# Designing a nanobody against an Actinomycetes thioesterase

Target thioesterase: MHIRTVTPKPAARVHLIGFPGAGGSQTHFRRWDSALGPWIRLSVVDPWSLYFAAQAAEVDSLPDLASLLLPELAVSDSRFVLAGHSFGALLAYETARQLDEGRHGDRLAGLVAMAQRAPTTPAPERISHLGDDRLLRFLRDMGGTPEEVFAEPELLDLLLGRLRDEIRLSERYRDTRAEPLDRPLRVYFGDQDSGIAPIEARKWTKSVTGDHVLRTFPGGHFFPFDDFQVVSALLEDTLTKEPLHDIQN

Starting nanobody binder, numbered sequentially: QVQLVETGGGLVQAGGSLRLSCAASGSIEDILEMGWFRQAPGKEREFVATIFLNLDITYYADSVKGRFTISRDNGKNMVYLQMHSLKPEDTAIYYCAADDDYFIFKAEDWLYWGQGTQVTVSS

A model of the two together, with the target as the first chain:
Amino acid sequence: MHIRTVTPKPAARVHLIGFPGAGGSQTHFRRWDSALGPWIRLSVVDPWSLYFAAQAAEVDSLPDLASLLLPELAVSDSRFVLAGHSFGALLAYETARQLDEGRHGDRLAGLVAMAQRAPTTPAPERISHLGDDRLLRFLRDMGGTPEEVFAEPELLDLLLGRLRDEIRLSERYRDTRAEPLDRPLRVYFGDQDSGIAPIEARKWTKSVTGDHVLRTFPGGHFFPFDDFQVVSALLEDTLTKEPLHDIQN
Amino acid sequence: QVQLVETGGGLVQAGGSLRLSCAASGSIEDILEMGWFRQAPGKEREFVATIFLNLDITYYADSVKGRFTISRDNGKNMVYLQMHSLKPEDTAIYYCAADDDYFIFKAEDWLYWGQGTQVTVSS
């Protein structure tokens, strides 16, 4: 199982799925759960389970990585909102595309892309082939990694191995599909995230042409998780709007 | 769902030893990390030790390094905390915790908790 439900919610009508960024953890998206009511179930993609499965299957592309998630989505009757942060935004996008291209596309209710370039643009820099010192600097600059990891070489080596693989898959990913995805889109970014420019946010609308919101929040690369501003905006803009659920029957 | 049950708490004199056990049951096949926390009266729950399952890597709070050892049974269903050279300041309720992620050090980030077992170290 690569998708982990935070709290069982038997009355949930919407399934929100968080996709962590490169080197990230489930704990960032889990923080959103206390801001969500009984109608919205939160699950998070387990980056370690996915990483180990990708290693065993010798995954060499972001589309192949996304394909590992499809079986879990195919057995669910839920309507999905996929929310990705950083690397997870590209993975969420590719997962959404594969879901839409299959017979379960009607379950995709929306896509939320946070702190990431549009899938049709190239990566701004390729670092996955560089030494551990460069990747360590990237990891420290992003934030969000517990200091205890940096103090223990075995923990750090484990995380850098996953980080390198995730960055490599991201760097090689550029969506070339001609047809846009026709679903609601939210593109969120931090006003102090130096790697993301507003022009990059607008490029997302070439790939996803549904109802869209482009919005800046205070903060850096981890702005979605410092407080509840982002999840509250998402509730207001997407998660409580019709027609996510048919209430007439 | 994962259920955790701690045993082995009790009263011990300073300098003594005690061994805590945590039995895990339920959907345990996906658990990646198990650990111990403690809470002294009037204080916040604090990290003690963790074991990264499948890797057998351990990590300890500075206050217990060299005195406590975390270990596990051959599976994911038993975790132990061997405590030596106990001090009065080790007096606390000790909690077992489990999670399906790695690198969990803050109490608020753990998914599954036991009910706790009291350890009292008399001077």

All structures and effects on binding below come from computation, not experiment.

## Mutant 1

What does D101N + F105N, in the binder's CDR3 loop, do?

Prediction: Predicted affinity is much lower than for the starting sequence, which remains the working design. Binder D101 hydrogen-bonds to the backbone of target Q26, while F105 rests on target P146 and E148. The mutant cannot be placed reliably, so its contacts are unknown and neither change can be singled out.

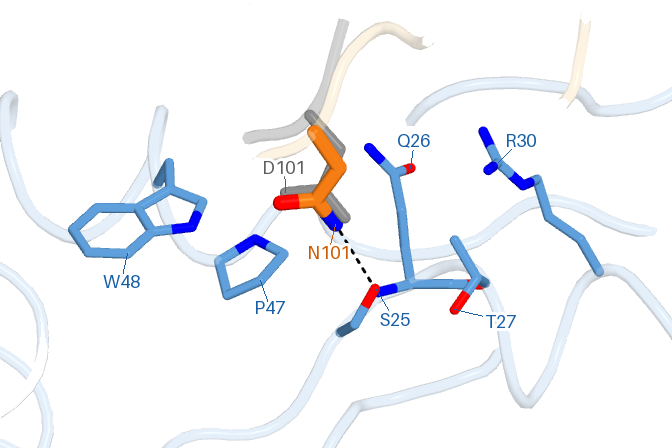
D101N, with the old side chain in gray, the new one in orange and target S25, Q26, T27, R30, P47 and W48 in blue. Here and below, any dashes link polar atoms that lie close in one sampled model; only those that persist from model to model count as bonds in the text.

## Mutant 2

How does F52Y in CDR2 compare?

Prediction: There is little difference in predicted affinity, and the change is not kept. Either ring lies against target L155, suggesting that the added hydroxyl is tolerated. New contacts elsewhere, including a hydrogen bond from binder D101 to target S25, bring no clear benefit.

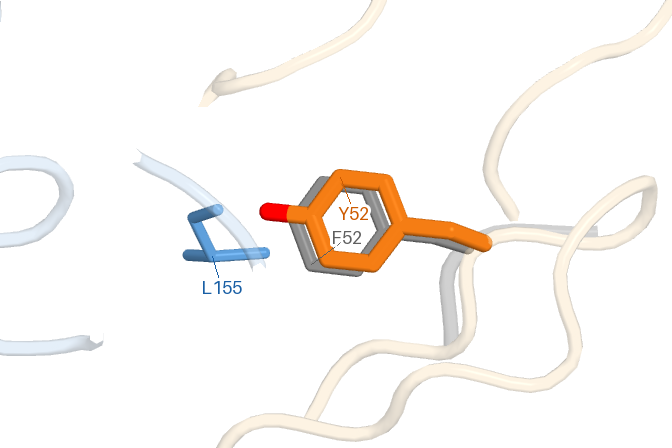
F52Y beside target L155.

## Mutant 3

What follows from D30Q + Y59L + D109A, one change in each CDR?

Prediction: The mutant has far lower predicted affinity and is dropped. In the working design, D30 forms a salt bridge with target R4, Y59 lies against target E148 and E152, and D109 touches target T27. Two charges and an aromatic ring go at once, and no dependable model shows which loss matters.

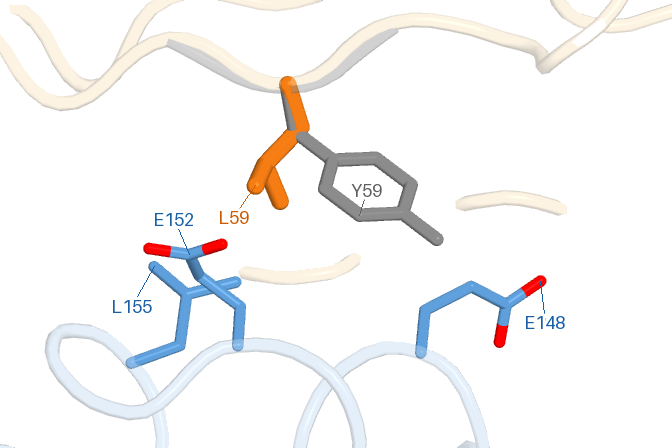
Y59L overlaid on the working design's pose, with target E148, E152 and L155.

## Mutant 4

What if F52Y returns with two CDR3 changes, as F52Y + D101Q + F103Q?

Prediction: Predicted affinity is much lower, so the working design stays. Binder F103 normally sits among target W48, V149, L155, L158 and L159, a hydrophobic patch that probably suits polar glutamine poorly. F52Y is neutral alone, which points toward the CDR3 changes, but the mutant's placement is too uncertain to separate them.

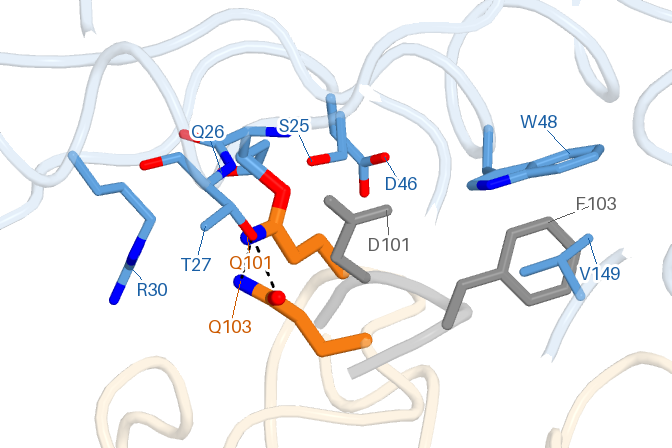
F103Q and D101Q with target S25, Q26, T27, R30, D46, W48 and V149.

## Mutant 5

What is the effect of L55V in CDR2?

Prediction: Predicted affinity is higher, and this becomes the working design. Binder L55 only grazes target L158, whereas V55 settles against it. Valine is shorter and branches nearer the backbone, which may fit this hydrophobic spot more neatly.

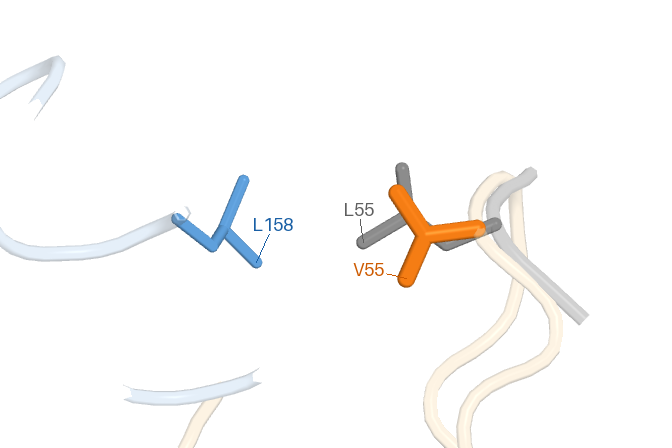
L55V beside target L158.

## Mutant 6

How does I57L + D100E, in CDR2 and CDR3, fare?

Prediction: The pair gives higher predicted affinity, and both changes join the working design. Binder L57 lies against target E154 and L155, as isoleucine does. The longer E100 keeps the salt bridge to target R4 and a backbone hydrogen bond to target Q26, but gives up its other bond to Q26 and the bridge to target R30. Elsewhere, binder framework residue K65 gains a salt bridge with target E152. That may offset the losses, though neither change can be credited alone.

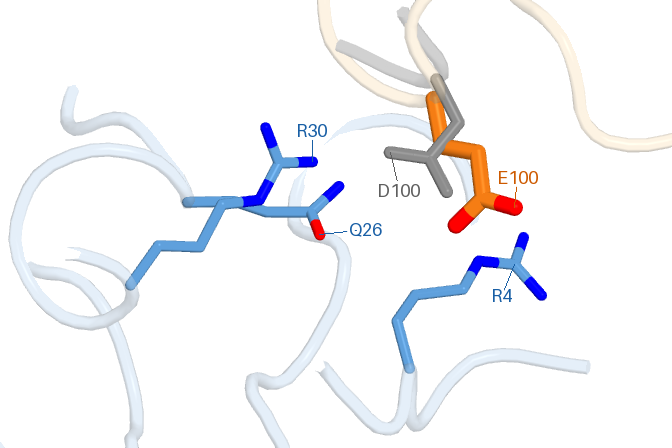
D100E with target R4, Q26 and R30.

## Mutant 7

What happens with D101A + F105L + L111E, all in CDR3?

Prediction: Much lower predicted affinity leaves the working design as it is. Alanine cannot make the side-chain hydrogen bonds that binder D101 offers target S25, Q26 and W48. The other changes remove the ring on target P146 and E148 and put a charge in place of the leucine on target R30. Any of these could contribute, and no trustworthy complex emerges to distinguish them.

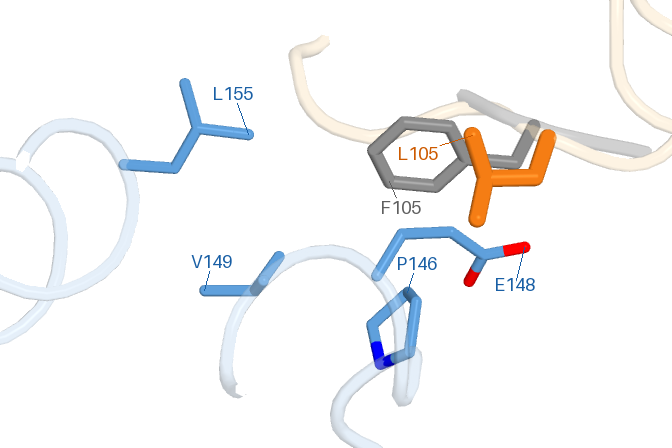
F105L overlaid on the working design's pose, with target P146, E148, V149 and L155.

## Mutant 8

Where does L57R + D101Q, in CDR2 and CDR3, lead?

Prediction: Predicted affinity is far lower, and neither change is kept. Binder L57 contacts target E154 and L155. Arginine might pair with the glutamate but suit the leucine poorly, while glutamine may disturb the hydrogen bonds of binder D101. Both ideas are tentative because the mutant's position on the target is unresolved.

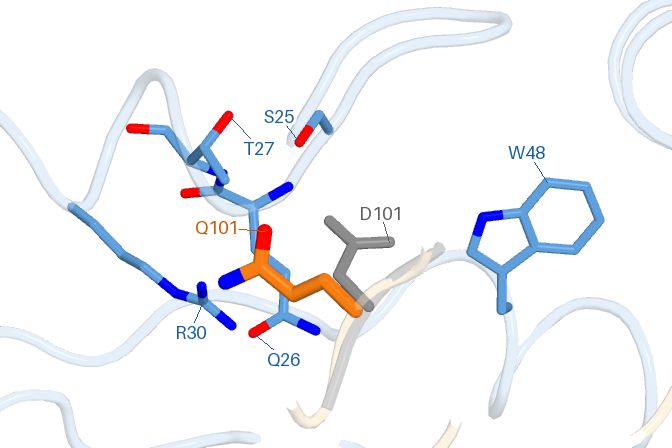
D101Q overlaid on the working design's pose, with target S25, Q26, T27, R30 and W48.

## Mutant 9

What does F103D + I104V + L111K in CDR3 do?

Prediction: This mutant is set aside with much lower predicted affinity. Its contacts cannot be assigned reliably. Aspartate would bring charge to the hydrophobic patch that binder F103 covers, and lysine at 111 would put a positive charge near target R30. Binder I104 only brushes target T27, so it seems a less likely cause.

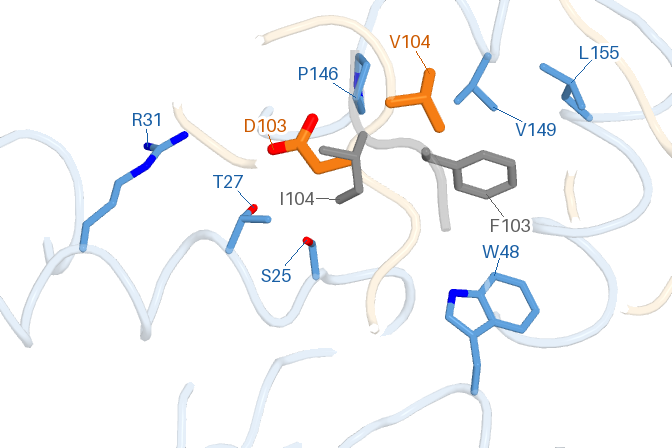
F103D and I104V overlaid on the working design's pose, with target residues including T27, W48, V149 and L155.

## Mutant 10

How does D30Y + L57F + F103Y, spanning all three CDRs, compare?

Prediction: Predicted affinity is much lower, and the working design stands. The binder shifts on the target. Its Y30 meets target T5, V6 and P8 in place of R4, and F57 moves from target E154 and L155 to target F52 and L158. Binder Y103 retains only target L155 from the hydrophobic patch. The larger side chains may together be incompatible with the earlier fit.

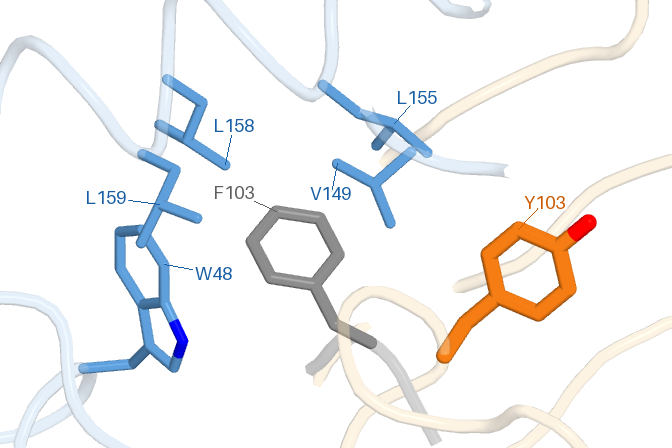
F103Y with target W48, V149, L155, L158 and L159.

## Mutant 11

What comes of D30I + L32G + M34I in CDR1?

Prediction: With higher predicted affinity, this becomes the working design. Binder I30 still touches target R4, without the salt bridge. G32 loses leucine's contact with target W48, and position 34 has no lasting target contact before or after. Elsewhere, binder V55 gains packing against target F52, and E100 against target R4. However, binder E100 and D101 lose hydrogen bonds to target Q26 and W48 respectively, and D101 comes near the like-charged target D46. These mixed contacts do not explain the gain.

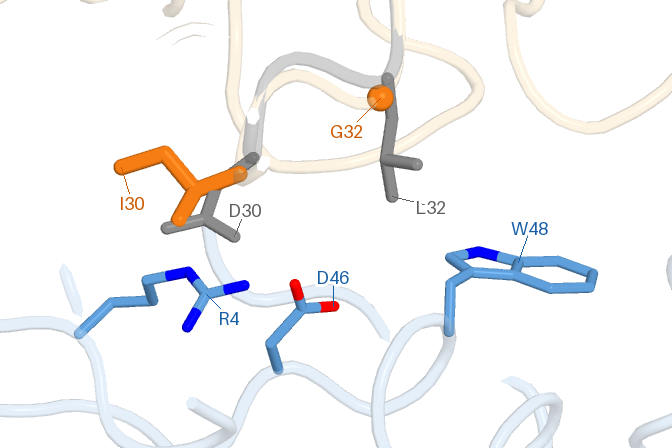
D30I and L32G with target R4, D46 and W48.

## Mutant 12

What does the CDR3 change F103D do by itself?

Prediction: Predicted affinity is far lower, so F103 stays. Its ring contacts target W48, V149, L155 and L159, whereas the aspartate mutant finds no convincing placement. Here the loss belongs to one change. A short, charged side chain probably leaves the patch unfilled and is costly to remove from water.

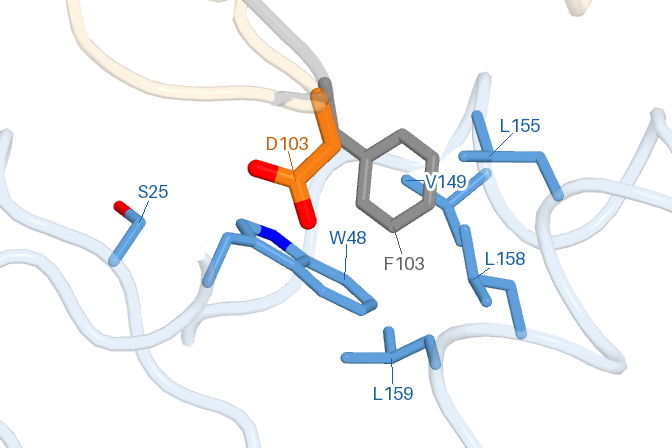
F103D with target S25, W48, V149, L155, L158 and L159.

## Mutant 13

How does F52S + Y59F + Y102T, in CDR2 and CDR3, turn out?

Prediction: The combination has much lower predicted affinity and is not adopted. It removes the binder F52 ring from target L155 and the Y102 ring from target W48, F52 and L158. Binder Y59, against target E148, E152 and L155, loses only its hydroxyl. Lost aromatic packing is a plausible cause, but the modelled complex is too uncertain to confirm it.

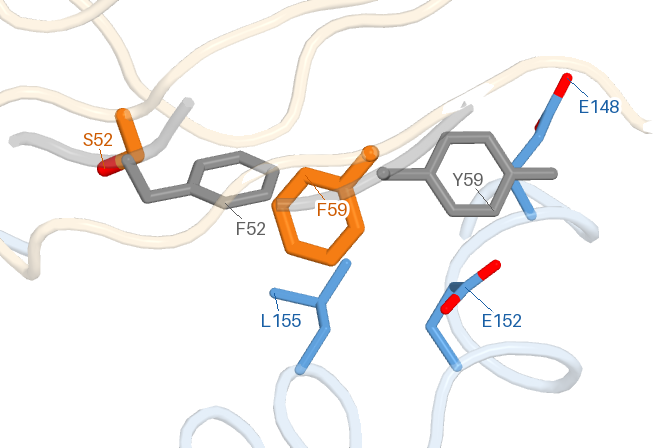
Y59F and F52S with target E148, E152 and L155.

## Mutant 14

What is the effect of D101N alone in CDR3?

Prediction: Predicted affinity is lower, and D101 is retained. Asparagine removes the like-charge pairing with target D46, keeps a hydrogen bond to target S25 and adds one to T27. Yet the bond to the target Q26 backbone disappears, as does binder D109's backbone hydrogen bond to target R30. Aspartate's ability to accept hydrogen bonds at both oxygens may outweigh the nearby repulsion.

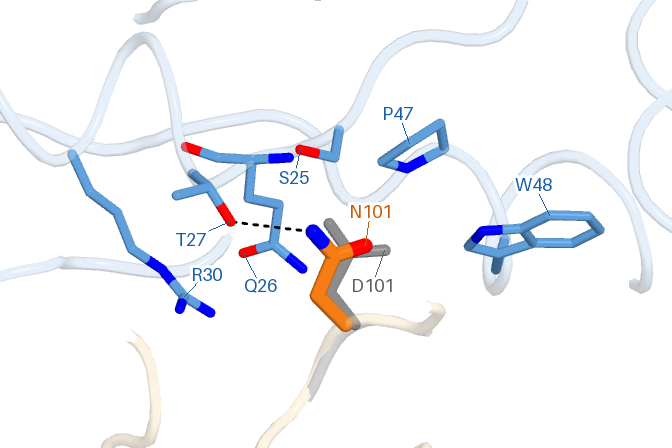
D101N with target S25, Q26, T27, R30, P47 and W48.

## Mutant 15

What happens with I30M + F52V + Y102F, one change per CDR?

Prediction: Predicted affinity comes out much lower, and the changes are discarded. Binder M30 still meets target R4, and F102 keeps tyrosine's contacts with target W48, F52 and L158. However, binder V52 loses steady contact with target L155, while V55 and F103 lose target L158 and L159 respectively. The ring at binder position 52 may support neighbouring packing, though no mutant isolates its removal.

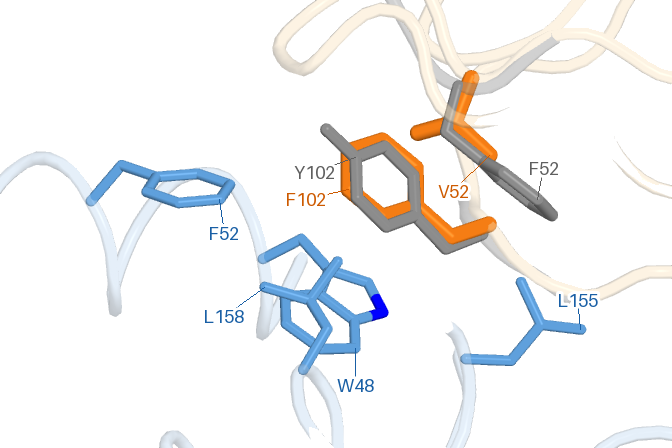
Y102F and F52V with target W48, F52, L155 and L158.

## The resulting design

The best design is mutant 11, carrying D30I + L32G + M34I + L55V + I57L + D100E. Its predicted affinity is much higher than that of the starting nanobody, and its interface is modelled with confidence.

Final sequence: QVQLVETGGGLVQAGGSLRLSCAASGSIEIIGEIGWFRQAPGKEREFVATIFLNVDLTYYADSVKGRFTISRDNGKNMVYLQMHSLKPEDTAIYYCAADEDYFIFKAEDWLYWGQGTQVTVSS

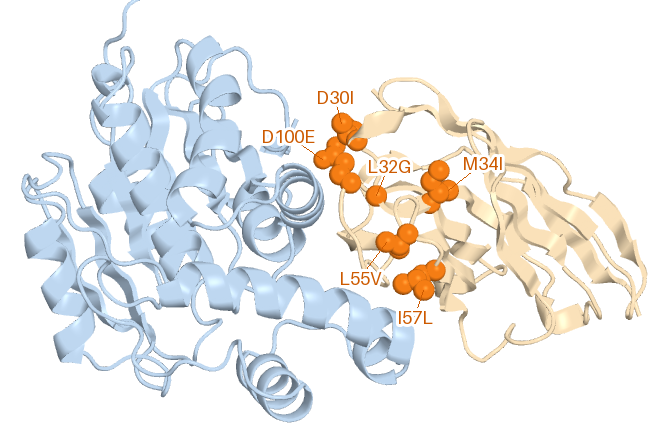
The whole final complex, with the target in pale blue, the binder in pale orange and side chains that differ from the start as orange spheres.

## What this target wants from a binder

The predictions favor hydrophobic cover over the target's helical surface at W48, F52, V149, L155, L158 and L159. Phenylalanine at binder 103 has the clearest support. Beside it, the favored design has rings at 102 and 52, where phenylalanine and tyrosine do about equally well, a compact valine at 55 and leucine at 57. Binder Y59 and F105 extend the packing around target E148. Evidence for positions 57, 59, 102 and 105 comes only from combined changes.

On the polar side, the predictions favor aspartate at binder 101, hydrogen-bonded to target S25 and the Q26 backbone. The best model also pairs binder D99, E100 and K65 with the opposite charges of target R30, R4 and E152 respectively. Binder position 30 need not be acidic, at least alongside G32 and I34.

Above all, the predictions argue against aspartate at 103 and, less strongly, asparagine at 101. Combined changes also caution against shrinking the rings at 52, 59, 102 and 105, or enlarging several interface side chains at once.